Designing an antibody Fv against beta-galactosidase

The target is beta-galactosidase, possibly a single domain of it: MAKMSAKEMSLRAIELYYEGKHDELETILDALRERAPKTHRRTVEHLDSIIHDNAMLDVIGEIELW

The starting Fv, with heavy (H:) and light (L:) chains each numbered sequentially, is: VH: QVQLVQSGAEVKKPGSSVKVSCKASGGYFYLYLISWVRQAPGQGLEWMGWILGSSGATNYAQKFQGRVIITADESSNTAYMELNSLKSEDTAVYYCAKINIIGVDPSTGRLKAPLAIWGQGTMVTVSS VL: DIVLTQTPLSLPVSLGDQASISCRSSQSLVDSNGNTSLHWYLQKPGQSPKLLIYKVSDRASGVPDRFSGSGSGTDFTLKISRVEAEDLGVYFCSQSYRGLRPTFGAGTKLELK

Modelled complex:
Amino acid sequence: MAKMSAKEMSLRAIELYYEGKHDELETILDALRERAPKTHRRTVEHLDSIIHDNAMLDVIGEIELW
Amino acid sequence: QVQLVQSGAEVKKPGSSVKVSCKASGGYFYLYLISWVRQAPGQGLEWMGWILGSSGATNYAQKFQGRVIITADESSNTAYMELNSLKSEDTAVYYCAKINIIGVDPSTGRLKAPLAIWGQGTMVTVSS
Amino acid sequence: DIVLTQTPLSLPVSLGDQASISCRSSQSLVDSNGNTSLHWYLQKPGQSPKLLIYKVSDRASGVPDRFSGSGSGTDFTLKISRVEAEDLGVYFCSQSYRGLRPTFGAGTKLELK
């Protein structure tokens, strides 16, 4: 199997999140933590920001409809 | 695969409160959106609210606003749902479920958000 | 609120039958990209609900291909090509057109004759 770069693993994690592939996401995050801890931290922080922003946009959209 | 394990069944008197726990097995609870849904005996499913594991941000169904408190403890990978001022009609099985986001509507920002993983449920019986 | 109306409420079958369950939405569930936020759950006797089908027709992990979903706009159908004993239970449709605020159909009980 060809190994992905840490940057490629980080981008793949974001893709997996939006594909709903939860098990694969956690697997790639675990692999990234072992291989590149700084990139792992940034990736988790980025995912957290994306999730938070999506959840808040969902709340804001609901308010505007009602 | 992530699993959600809930606290055990409870019998409560009217006017009291119940607090149900939901422990996630995954290492990334920080990233989870956890929804709470209940099912009265012989009836359908009713959404109560959600919580984001990292920030503790919540949103509640209007019916439960003021009576429900949903919290999260990231250090123990656990979400909690507390329902206050219990009545006999609150007798139900209470579920936690992990939301998997599978897309977003670009015009509205609305999330495509099936409830992908469910806890085993917690029976709460309210009787005098 | 978006109302989901399921028919029938009870569906008696023999093992090996085809089964068809309908869900009708009070409004269109189609987003601006043409994607549709309609999902199906199966609750087997004594168990919690489990995600069966999402986005109308996509099977969740481990769901056999005898389950298929179809429909558009407001009218949706779940089909089981050959009912097995493990398929018995209550089927719920659900929408996430309102994002993180779902509503559910009343359920269809698939049961033996």
């Amino acid at each position: 199997m060809a190994k992905m770069s840490a940057k490629e693993m980080s981008l793949r994690a974001i893709e997996l999140y939006y594909e709903g592939k939860h098990d694969e996401l956690e697997t790639i995050l675990d692999a990234l933590r072992e291989r590149a801890p700084k990139t792992h931290r940034r990736t988790v922080e980025h995912l957290d920001s994306i999730i938070h922003d999506n959840a808040m946009l969902d709340v804001i959209g609901e308010i505007e409809l009602w | 695969q992530v699993q959600l394990v809930q606290s055990g069944a409870e019998v409560k008197k009217p006017g009291s409160s119940v607090k149900v726990s939901c422990k996630a097995s995954g290492g990334y609870f920080y990233l989870y959106l956890i929804s709470w849904v209940r099912q009265a005996p012989g009836q359908g499913l009713e959404w109560m609210g959600w919580i984001l594991g990292s920030s503790g941000a919540t949103n509640y169904a209007q019916k439960f606003q003021g009576r429900v408190i949903i919290t999260a403890d990231e250090s123990s990978n656990t979400a909690y749902m507390e329902l206050n001022s219990l009545k006999s009609e609150d007798t139900a099985v209470y579920y936690c479920a992990k939301i998997n986001i599978i897309g977003v509507d670009p015009s509205t920002g609305r999330l495509k958000a099936p409830l992908a993983i469910w806890g085993q449920g917690t029976m709460v019986t309210v009787s005098s | 609120d978006i109302v989901l109306t399921q028919t029938p409420l009870s569906l008696p079958v023999s093992l090996g039958d085809q089964a068809s369950i309908s869900c009708r939405s009070s409004q269109s569930l189609v987003d601006s990209n043409g994607n549709t936020s309609l999902h199906w759950y199966l609750q087997k006797p004594g168990q919690s609900p489990k995600l069966l089908i999402y986005k109308v027709s996509d099977r969740a992990s481990g769901v056999p291909d005898r389950f298929s979903g179809s429909g558009s706009g407001t009218d949706f159908t779940l089909k089981i090509s050959r009912v097995e004993a493990e398929d018995l239970g209550v089927y719920f449709c659900s929408q996430s057109y309102r994002g993180l605020r779902p509503t559910f159909g009343a359920g269809t009980k698939l049961e033996l004759k």

Every structure and every effect on binding described here is computed, a judgment of how a predicted interface scores, and none is measured.

Trial 1 makes the substitutions H:Leu52Tyr and L:Asp31Leu, which are predicted to stabilize the complex. In CDR-H2, H:Leu52 packs against target His52. Tyrosine keeps that contact, extends the packing to Ile51 and hydrogen-bonds to Asp48. A ring tipped with a hydroxyl plausibly suits this helix, where nonpolar and acidic side chains lie together. Elsewhere H:Arg110 loses its salt bridge to target Glu62, while L:Arg98 gains packing on Leu65. Position L:31 has no steady contact before or after, so the tyrosine is the likelier cause, though it is not tested alone. This variant becomes the parent sequence, the design on which further substitutions are made.

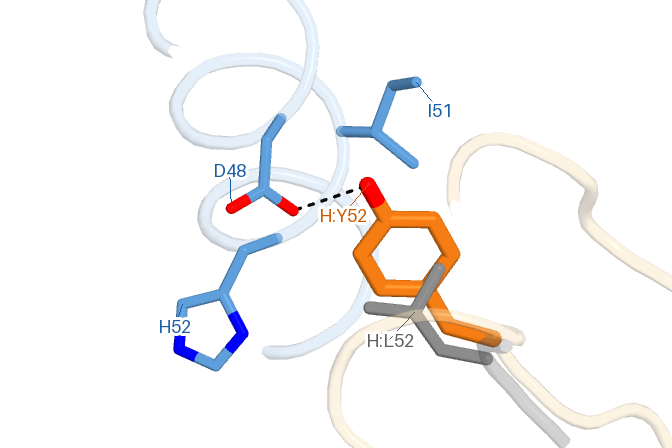
H:Leu52Tyr beside target Asp48, Ile51 and His52, with the old side chain gray, the new one orange and target residues blue. These views use one predicted model apiece and draw its polar contacts as dashes; the text counts only contacts that most of the models share.

Trial 2 introduces H:Ile101Met, H:Gly109Asn and L:Val30Leu, and predicted affinity rises. In CDR-H3, H:Ile101 packs on target Tyr17 and Tyr18, whereas methionine keeps only Tyr17. Neither H:Asn109 nor L:Leu30 holds a steady contact. The backbone of H:Gly27 gains a hydrogen bond to target Glu26, but the contacts at the substituted positions do not explain the improvement. All three substitutions pass into the parent sequence.

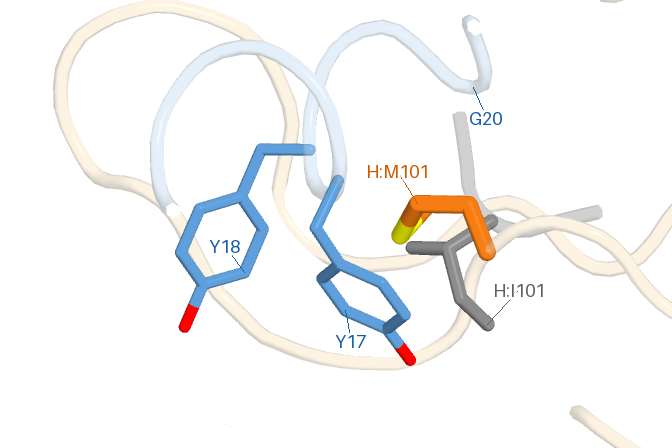
H:Ile101Met with target Tyr17, Tyr18 and Gly20.

Trial 3 combines H:Gly27Leu, H:Tyr52Met and L:Tyr97Val. The variant is far inferior by the score and cannot be placed reliably on the target. Methionine lacks the hydroxyl that H:Tyr52 offers to target Asp48, and leucine may crowd the CDR-H1 backbone where H:Gly27 bonds to Glu26. Either could matter, as could a structural role for L:Tyr97, which has no steady target contact. The parent sequence stays.

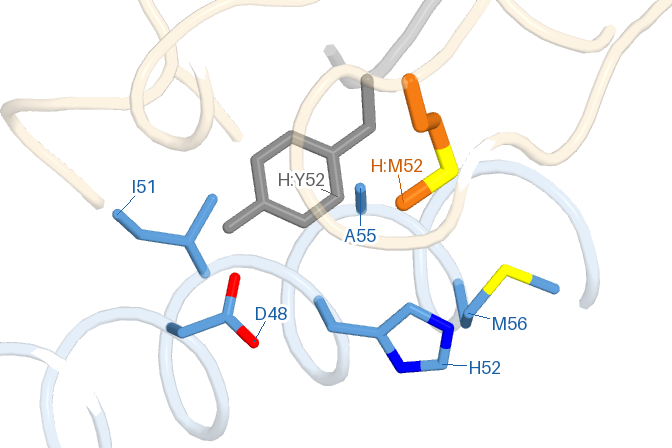
H:Tyr52Met with target Asp48, Ile51, His52, Ala55 and Met56.

Trial 4 tests H:Asn100Tyr, H:Gly103Tyr and L:Ser37Asn. Predicted affinity falls. Like the asparagine, H:Tyr100 packs on target His22, and it adds hydrogen bonds to the backbone of Tyr18 and Gly20. H:Tyr103 packs on target Tyr18, which glycine only grazes, while L:37 remains without steady contact. However, the bond from H:Gly27 to target Glu26 disappears. New contacts do not guarantee a better design, and these substitutions are dropped.

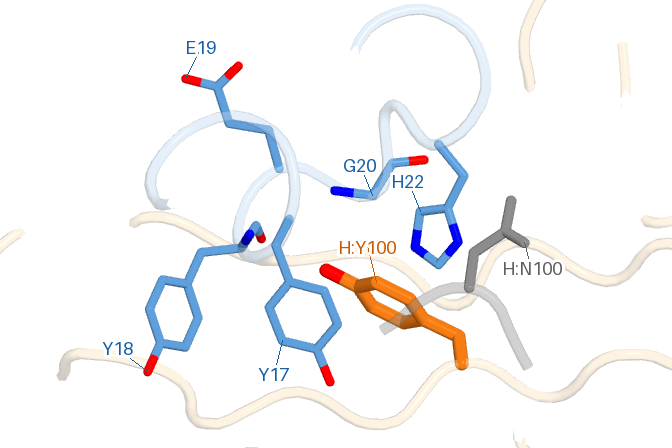
H:Asn100Tyr among target Tyr17, Tyr18, Glu19, Gly20 and His22.

Trial 5 makes H:Ile102Val, H:Val104Ala and H:Thr108Ser, leaving predicted affinity essentially unchanged. Each shortens a CDR-H3 side chain. H:Val102 retains the backbone hydrogen bond to target Tyr17 and the packing on Asn54, but no longer reaches Ile51. H:Ala104 loses a backbone bond to target Tyr18, and H:Ser108 loses a marginal contact with that residue. The loop appears to tolerate modest trimming, but with no gain the parent sequence is retained.

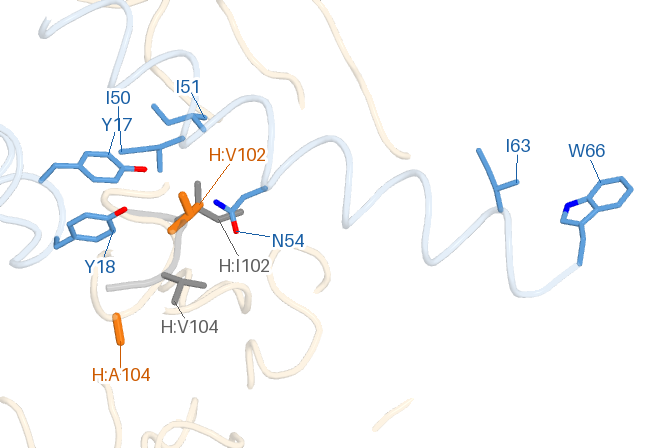
H:Ile102Val and H:Val104Ala near target Tyr17, Tyr18, Ile51 and Asn54.

Trial 6 applies H:Asn100Tyr and H:Gly103Tyr alone, a pair predicted to destabilize the complex. H:Tyr100 still packs on target His22, but H:Tyr103 only brushes Tyr18. The backbone bonds from H:Gln1 to target Asp23 and from H:Gly27 to Glu26 are lost. The setback in trial 4 therefore does not require its light-chain substitution. Perhaps the added bulk disturbs how the heavy chain seats, and the pair is discarded.

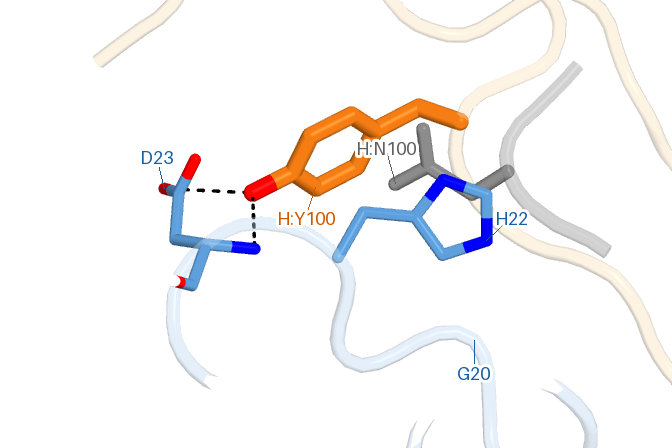
H:Asn100Tyr with target Gly20, His22 and Asp23.

Trial 7 pairs H:Asn100Tyr with H:Asp105Ser, and predicted affinity falls sharply. The tyrosine again preserves packing on target His22, while serine gives up the packing of H:Asp105 on Tyr18, although H:Pro106 now touches that ring. Every variant with H:Tyr100 so far loses the bond between H:Gly27 and target Glu26, which casts suspicion on the tyrosine without isolating it. Neither substitution is kept.

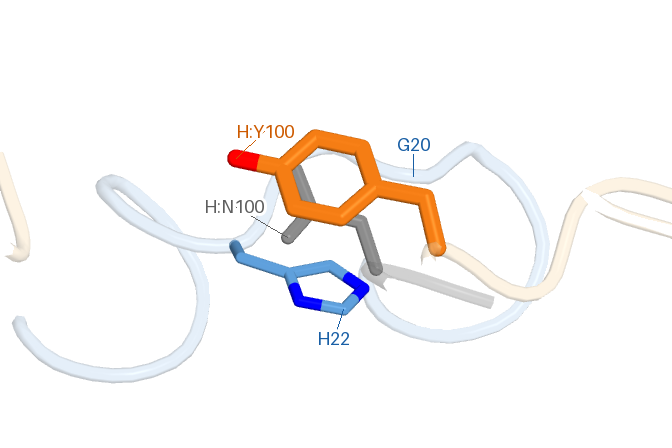
H:Asn100Tyr next to target Gly20 and His22.

Trial 8 brings in H:Tyr28Asp and H:Lys98Glu. These are predicted to destabilize the complex severely, and no dependable binding arrangement emerges. In CDR-H1, H:Tyr28 packs on target Glu26, Leu29 and Val44 and hydrogen-bonds to Asp30, Arg33 and His40. Aspartate is probably too short to span that site, and it brings negative charge toward Glu26 and Asp30. H:Lys98 hydrogen-bonds to target His22, next to the acidic Asp23, so reversing its charge may add repulsion. Both are rejected.

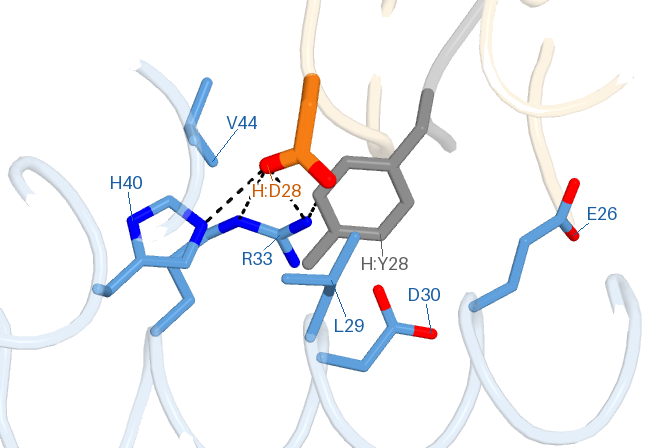
H:Tyr28Asp with target Glu26, Leu29, Asp30, Arg33, His40 and Val44.

With H:Gly26Ser and H:Tyr30Asp, trial 9 is far inferior by the score, and the Fv's position becomes uncertain. In the parent sequence, H:Gly26 lies at the edge of contact with target Glu26 and H:Tyr30 packs on Val44. Aspartate would replace a ring with a charge beside this nonpolar residue, and serine might restrict the loop's backbone. Their effects cannot be separated, and neither is carried forward.

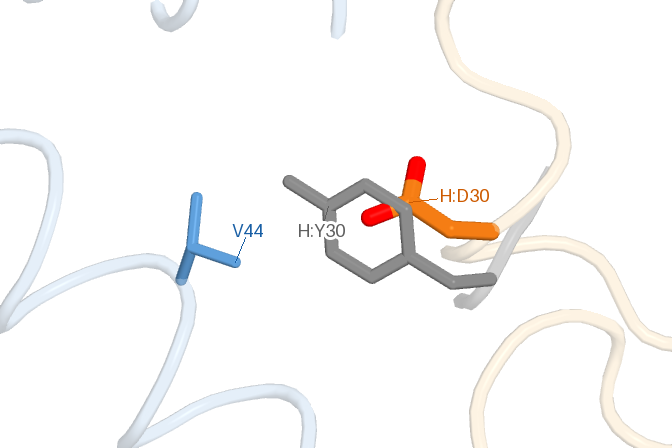
H:Tyr30Asp near target Val44, with the variant laid onto the parent's pose.

Trial 10 makes H:Tyr52Gly, H:Asn59Lys and H:Asp105Tyr. Predicted affinity drops steeply, with no trustworthy model of the complex. Glycine removes the side chain that covers target Asp48, Ile51 and His52. Lysine might seem a good partner for target Asp58, but it may be too long to reproduce the hydrogen bond of H:Asn59 there and its packing on Val59. H:Tyr105 also adds bulk beside target Tyr18. The parent sequence stands.

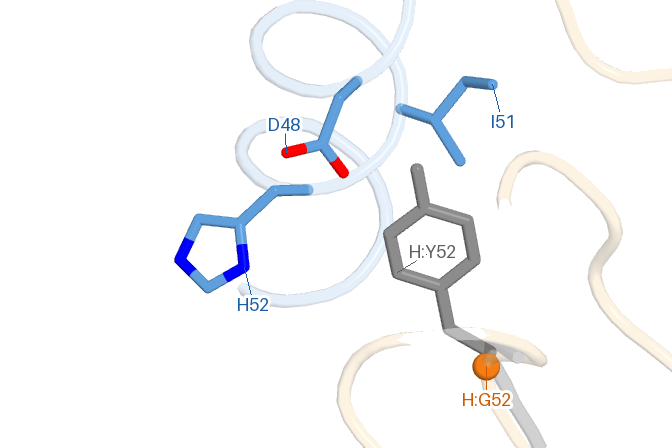
H:Tyr52Gly with target Asp48, Ile51 and His52, the variant overlaid on the parent's pose.

In trial 11, H:Gly27Met, H:Val104Phe and H:Arg110Phe are predicted to destabilize the complex greatly. The Fv shifts on the target. H:Met27 loses the backbone bond to target Glu26, H:Phe104 trades a backbone bond to Tyr18 for packing on Asn54 and Leu65, and H:Phe110 fails to keep the arginine's contact with Leu65. H:Gln1 and H:Val2 also release target Asp23. The new hydrophobic bulk seems to displace the binder from its earlier fit, and the variant is set aside.

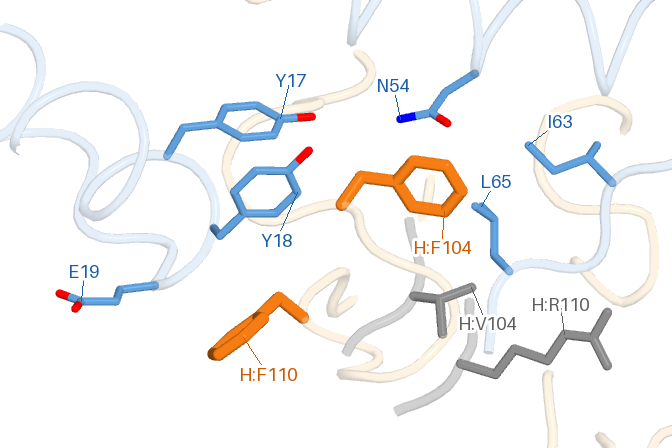
H:Val104Phe and H:Arg110Phe near target Tyr18, Asn54 and Leu65, with the old binder laid onto the new pose.

Trial 12 tries H:Asn59Ile and H:Ile102Leu, and the result is far inferior by the score. H:Ile59 still packs on target Val59, but its side chain cannot hydrogen-bond to Asp58. H:Leu102 rests on target Gly20, giving up Tyr17, Ile51 and Asn54, and the backbone bonds to Asp23 and Glu26 vanish too. Since valine is tolerated at H:102 in trial 5, branching near the backbone may matter there, although the lost bond at H:59 could also be responsible. Neither is adopted.

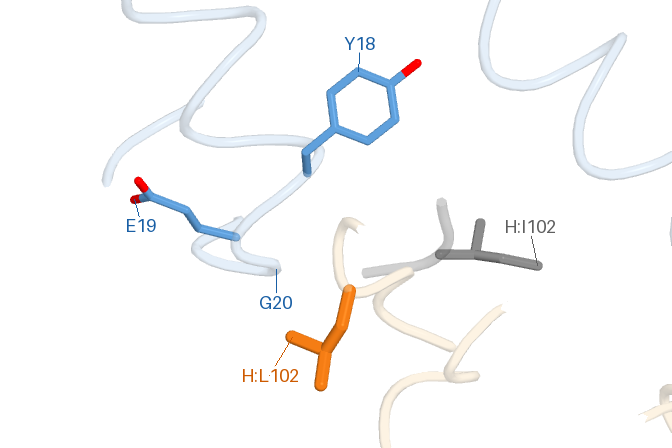
H:Ile102Leu near target Tyr18, Glu19 and Gly20, with the old binder laid onto the new pose.

Trial 13 substitutes H:Leu31Met, H:Asp105Tyr and L:Tyr97His. Predicted affinity falls a long way, and the binding orientation is unresolved. H:Leu31 fits against target Val44, Leu47, Asp48 and Ile51, a largely nonpolar helix face that flexible methionine may fill less snugly. Yet H:Asp105Tyr also appears in trial 10, and L:Tyr97 is also replaced in trial 3, so the cause remains open. The parent sequence is unchanged.

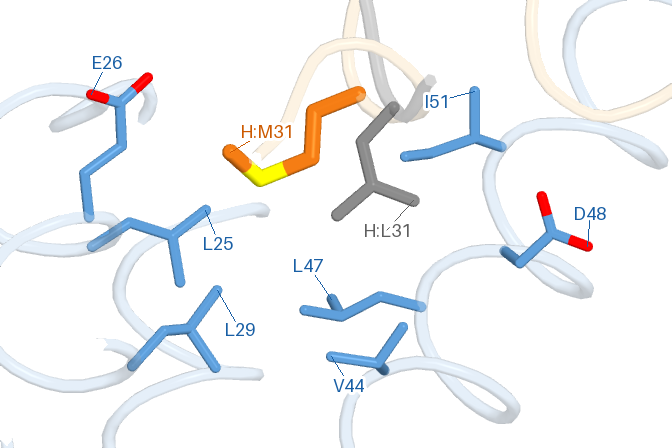
H:Leu31Met with target Leu25, Glu26, Leu29, Val44, Leu47, Asp48 and Ile51.

Trial 14 joins H:Tyr30Phe to H:Tyr32Gly, for a large predicted destabilization and no reliable placement of the Fv. Phenylalanine keeps the ring that packs on target Val44. Glycine removes both the packing and the hydrogen bond of H:Tyr32 with target Glu26, making it the more plausible cause. Both substitutions are left behind.

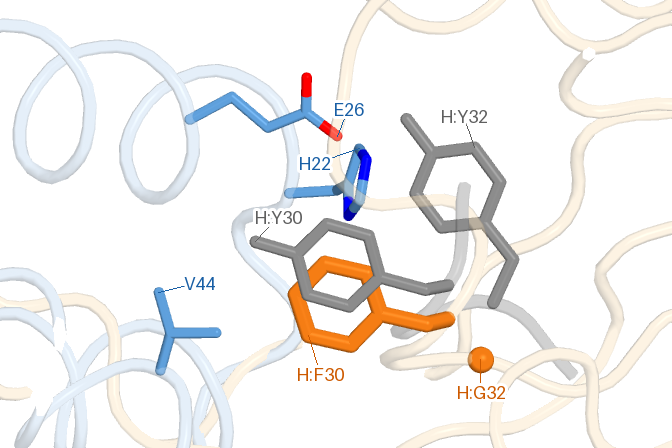
H:Tyr32Gly and H:Tyr30Phe with target His22, Glu26 and Val44, the variant laid onto the parent's pose.

Trial 15 makes the reversions H:Tyr52Leu and H:Met101Ile along with L:Ser37Asp. By the score it is far inferior. H:Leu52 packs on target Ile51 and His52 but loses Asp48, whereas H:Ile101 keeps Tyr17 and L:Asp37 makes no steady contact. This agrees with trial 1 in suggesting that the tyrosine's bond to Asp48 is valuable, though the accompanying changes may contribute. The parent sequence is kept.

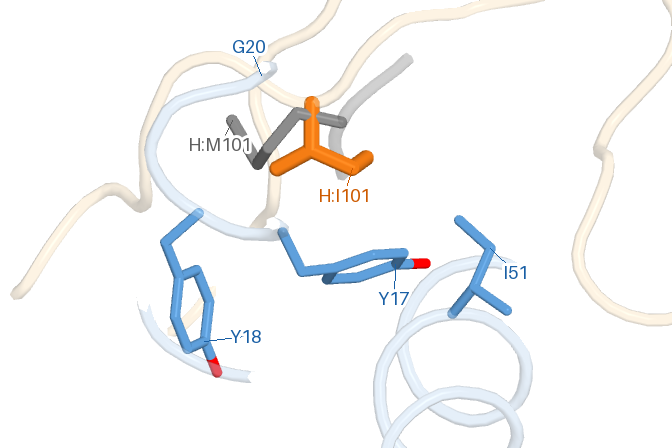
H:Met101Ile with target Tyr17, Tyr18, Gly20 and Ile51.

Trial 16 introduces H:Met101Val and L:Tyr97Lys, and predicted affinity holds about level. Valine packs on target Tyr17, adds Tyr18 and forms a backbone hydrogen bond with Gly20. L:Lys97, like the tyrosine, has no steady contact. Thus neither methionine at H:101 nor tyrosine at L:97 appears essential, which points toward the heavy-chain substitutions in trials 3 and 13. The variant does not replace the parent sequence.

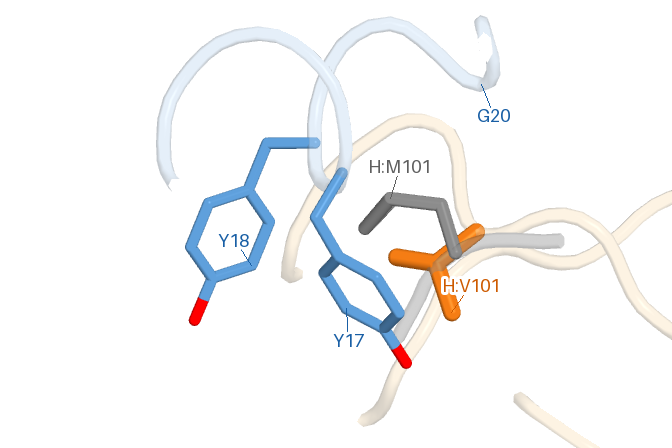
H:Met101Val with target Tyr17, Tyr18 and Gly20.

Trial 17 combines H:Tyr28Arg, H:Tyr30Asp and H:Tyr52Phe. The complex is predicted to be strongly destabilized, and its geometry is uncertain. Arginine could pair with target Glu26 or Asp30, but it would approach Arg33 and lacks the ring that packs on Leu29 and Val44. H:Asp30 again removes a ring from target Val44, and H:Phe52 has no hydroxyl for Asp48. The blame cannot be divided, and none is retained.

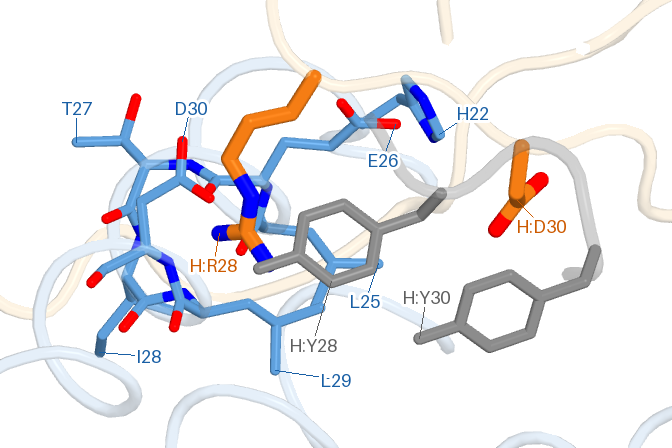
H:Tyr28Arg and H:Tyr30Asp near target Glu26, Leu29 and Asp30, the variant overlaid on the parent's pose.

The best design is that of trial 2, carrying H:Leu52Tyr, H:Ile101Met, H:Gly109Asn, L:Val30Leu and L:Asp31Leu. It is far superior to the start by the score, and its interface is predicted with confidence.

Its sequence is: VH: QVQLVQSGAEVKKPGSSVKVSCKASGGYFYLYLISWVRQAPGQGLEWMGWIYGSSGATNYAQKFQGRVIITADESSNTAYMELNSLKSEDTAVYYCAKINMIGVDPSTNRLKAPLAIWGQGTMVTVSS VL: DIVLTQTPLSLPVSLGDQASISCRSSQSLLLSNGNTSLHWYLQKPGQSPKLLIYKVSDRASGVPDRFSGSGSGTDFTLKISRVEAEDLGVYFCSQSYRGLRPTFGAGTKLELK

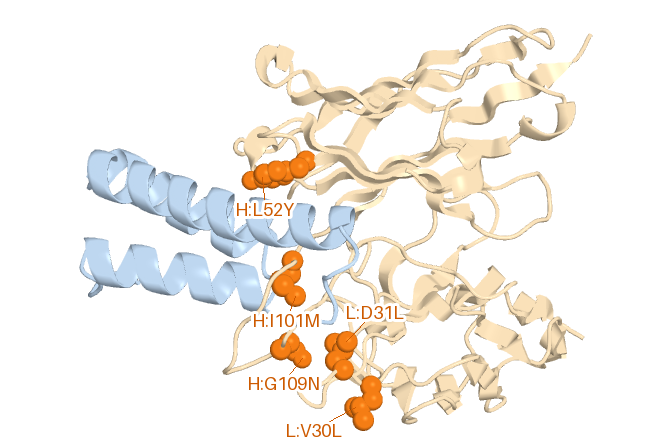
The whole final complex, with the target pale blue, the binder pale orange and side chains that differ from the start as orange spheres.

The predictions favor a binder that covers this target's nonpolar helix surfaces while hydrogen-bonding to the acidic residues among them, mainly through the heavy chain. Tyrosine suits H:28 against target Glu26, Leu29, Asp30 and Arg33, H:32 against Glu26, and H:52 against Asp48, Ile51 and His52. A ring at H:30 and leucine at H:31 cover the patch around target Val44. Target Asp58 is met by H:Trp50, H:Asn59 and a salt bridge from L:Arg101, and His22 by H:Lys98 and H:Asn100. Near target Tyr17, methionine or valine serves at H:101, and isoleucine or valine at H:102.

Because substitutions come in groups, the cautions are inferences. The predictions favor keeping glycine at H:27 and avoiding new acidic residues in CDR-H1, the loss of the interface tyrosines, and extra aromatic bulk in CDR-H3, even where that bulk creates new contacts.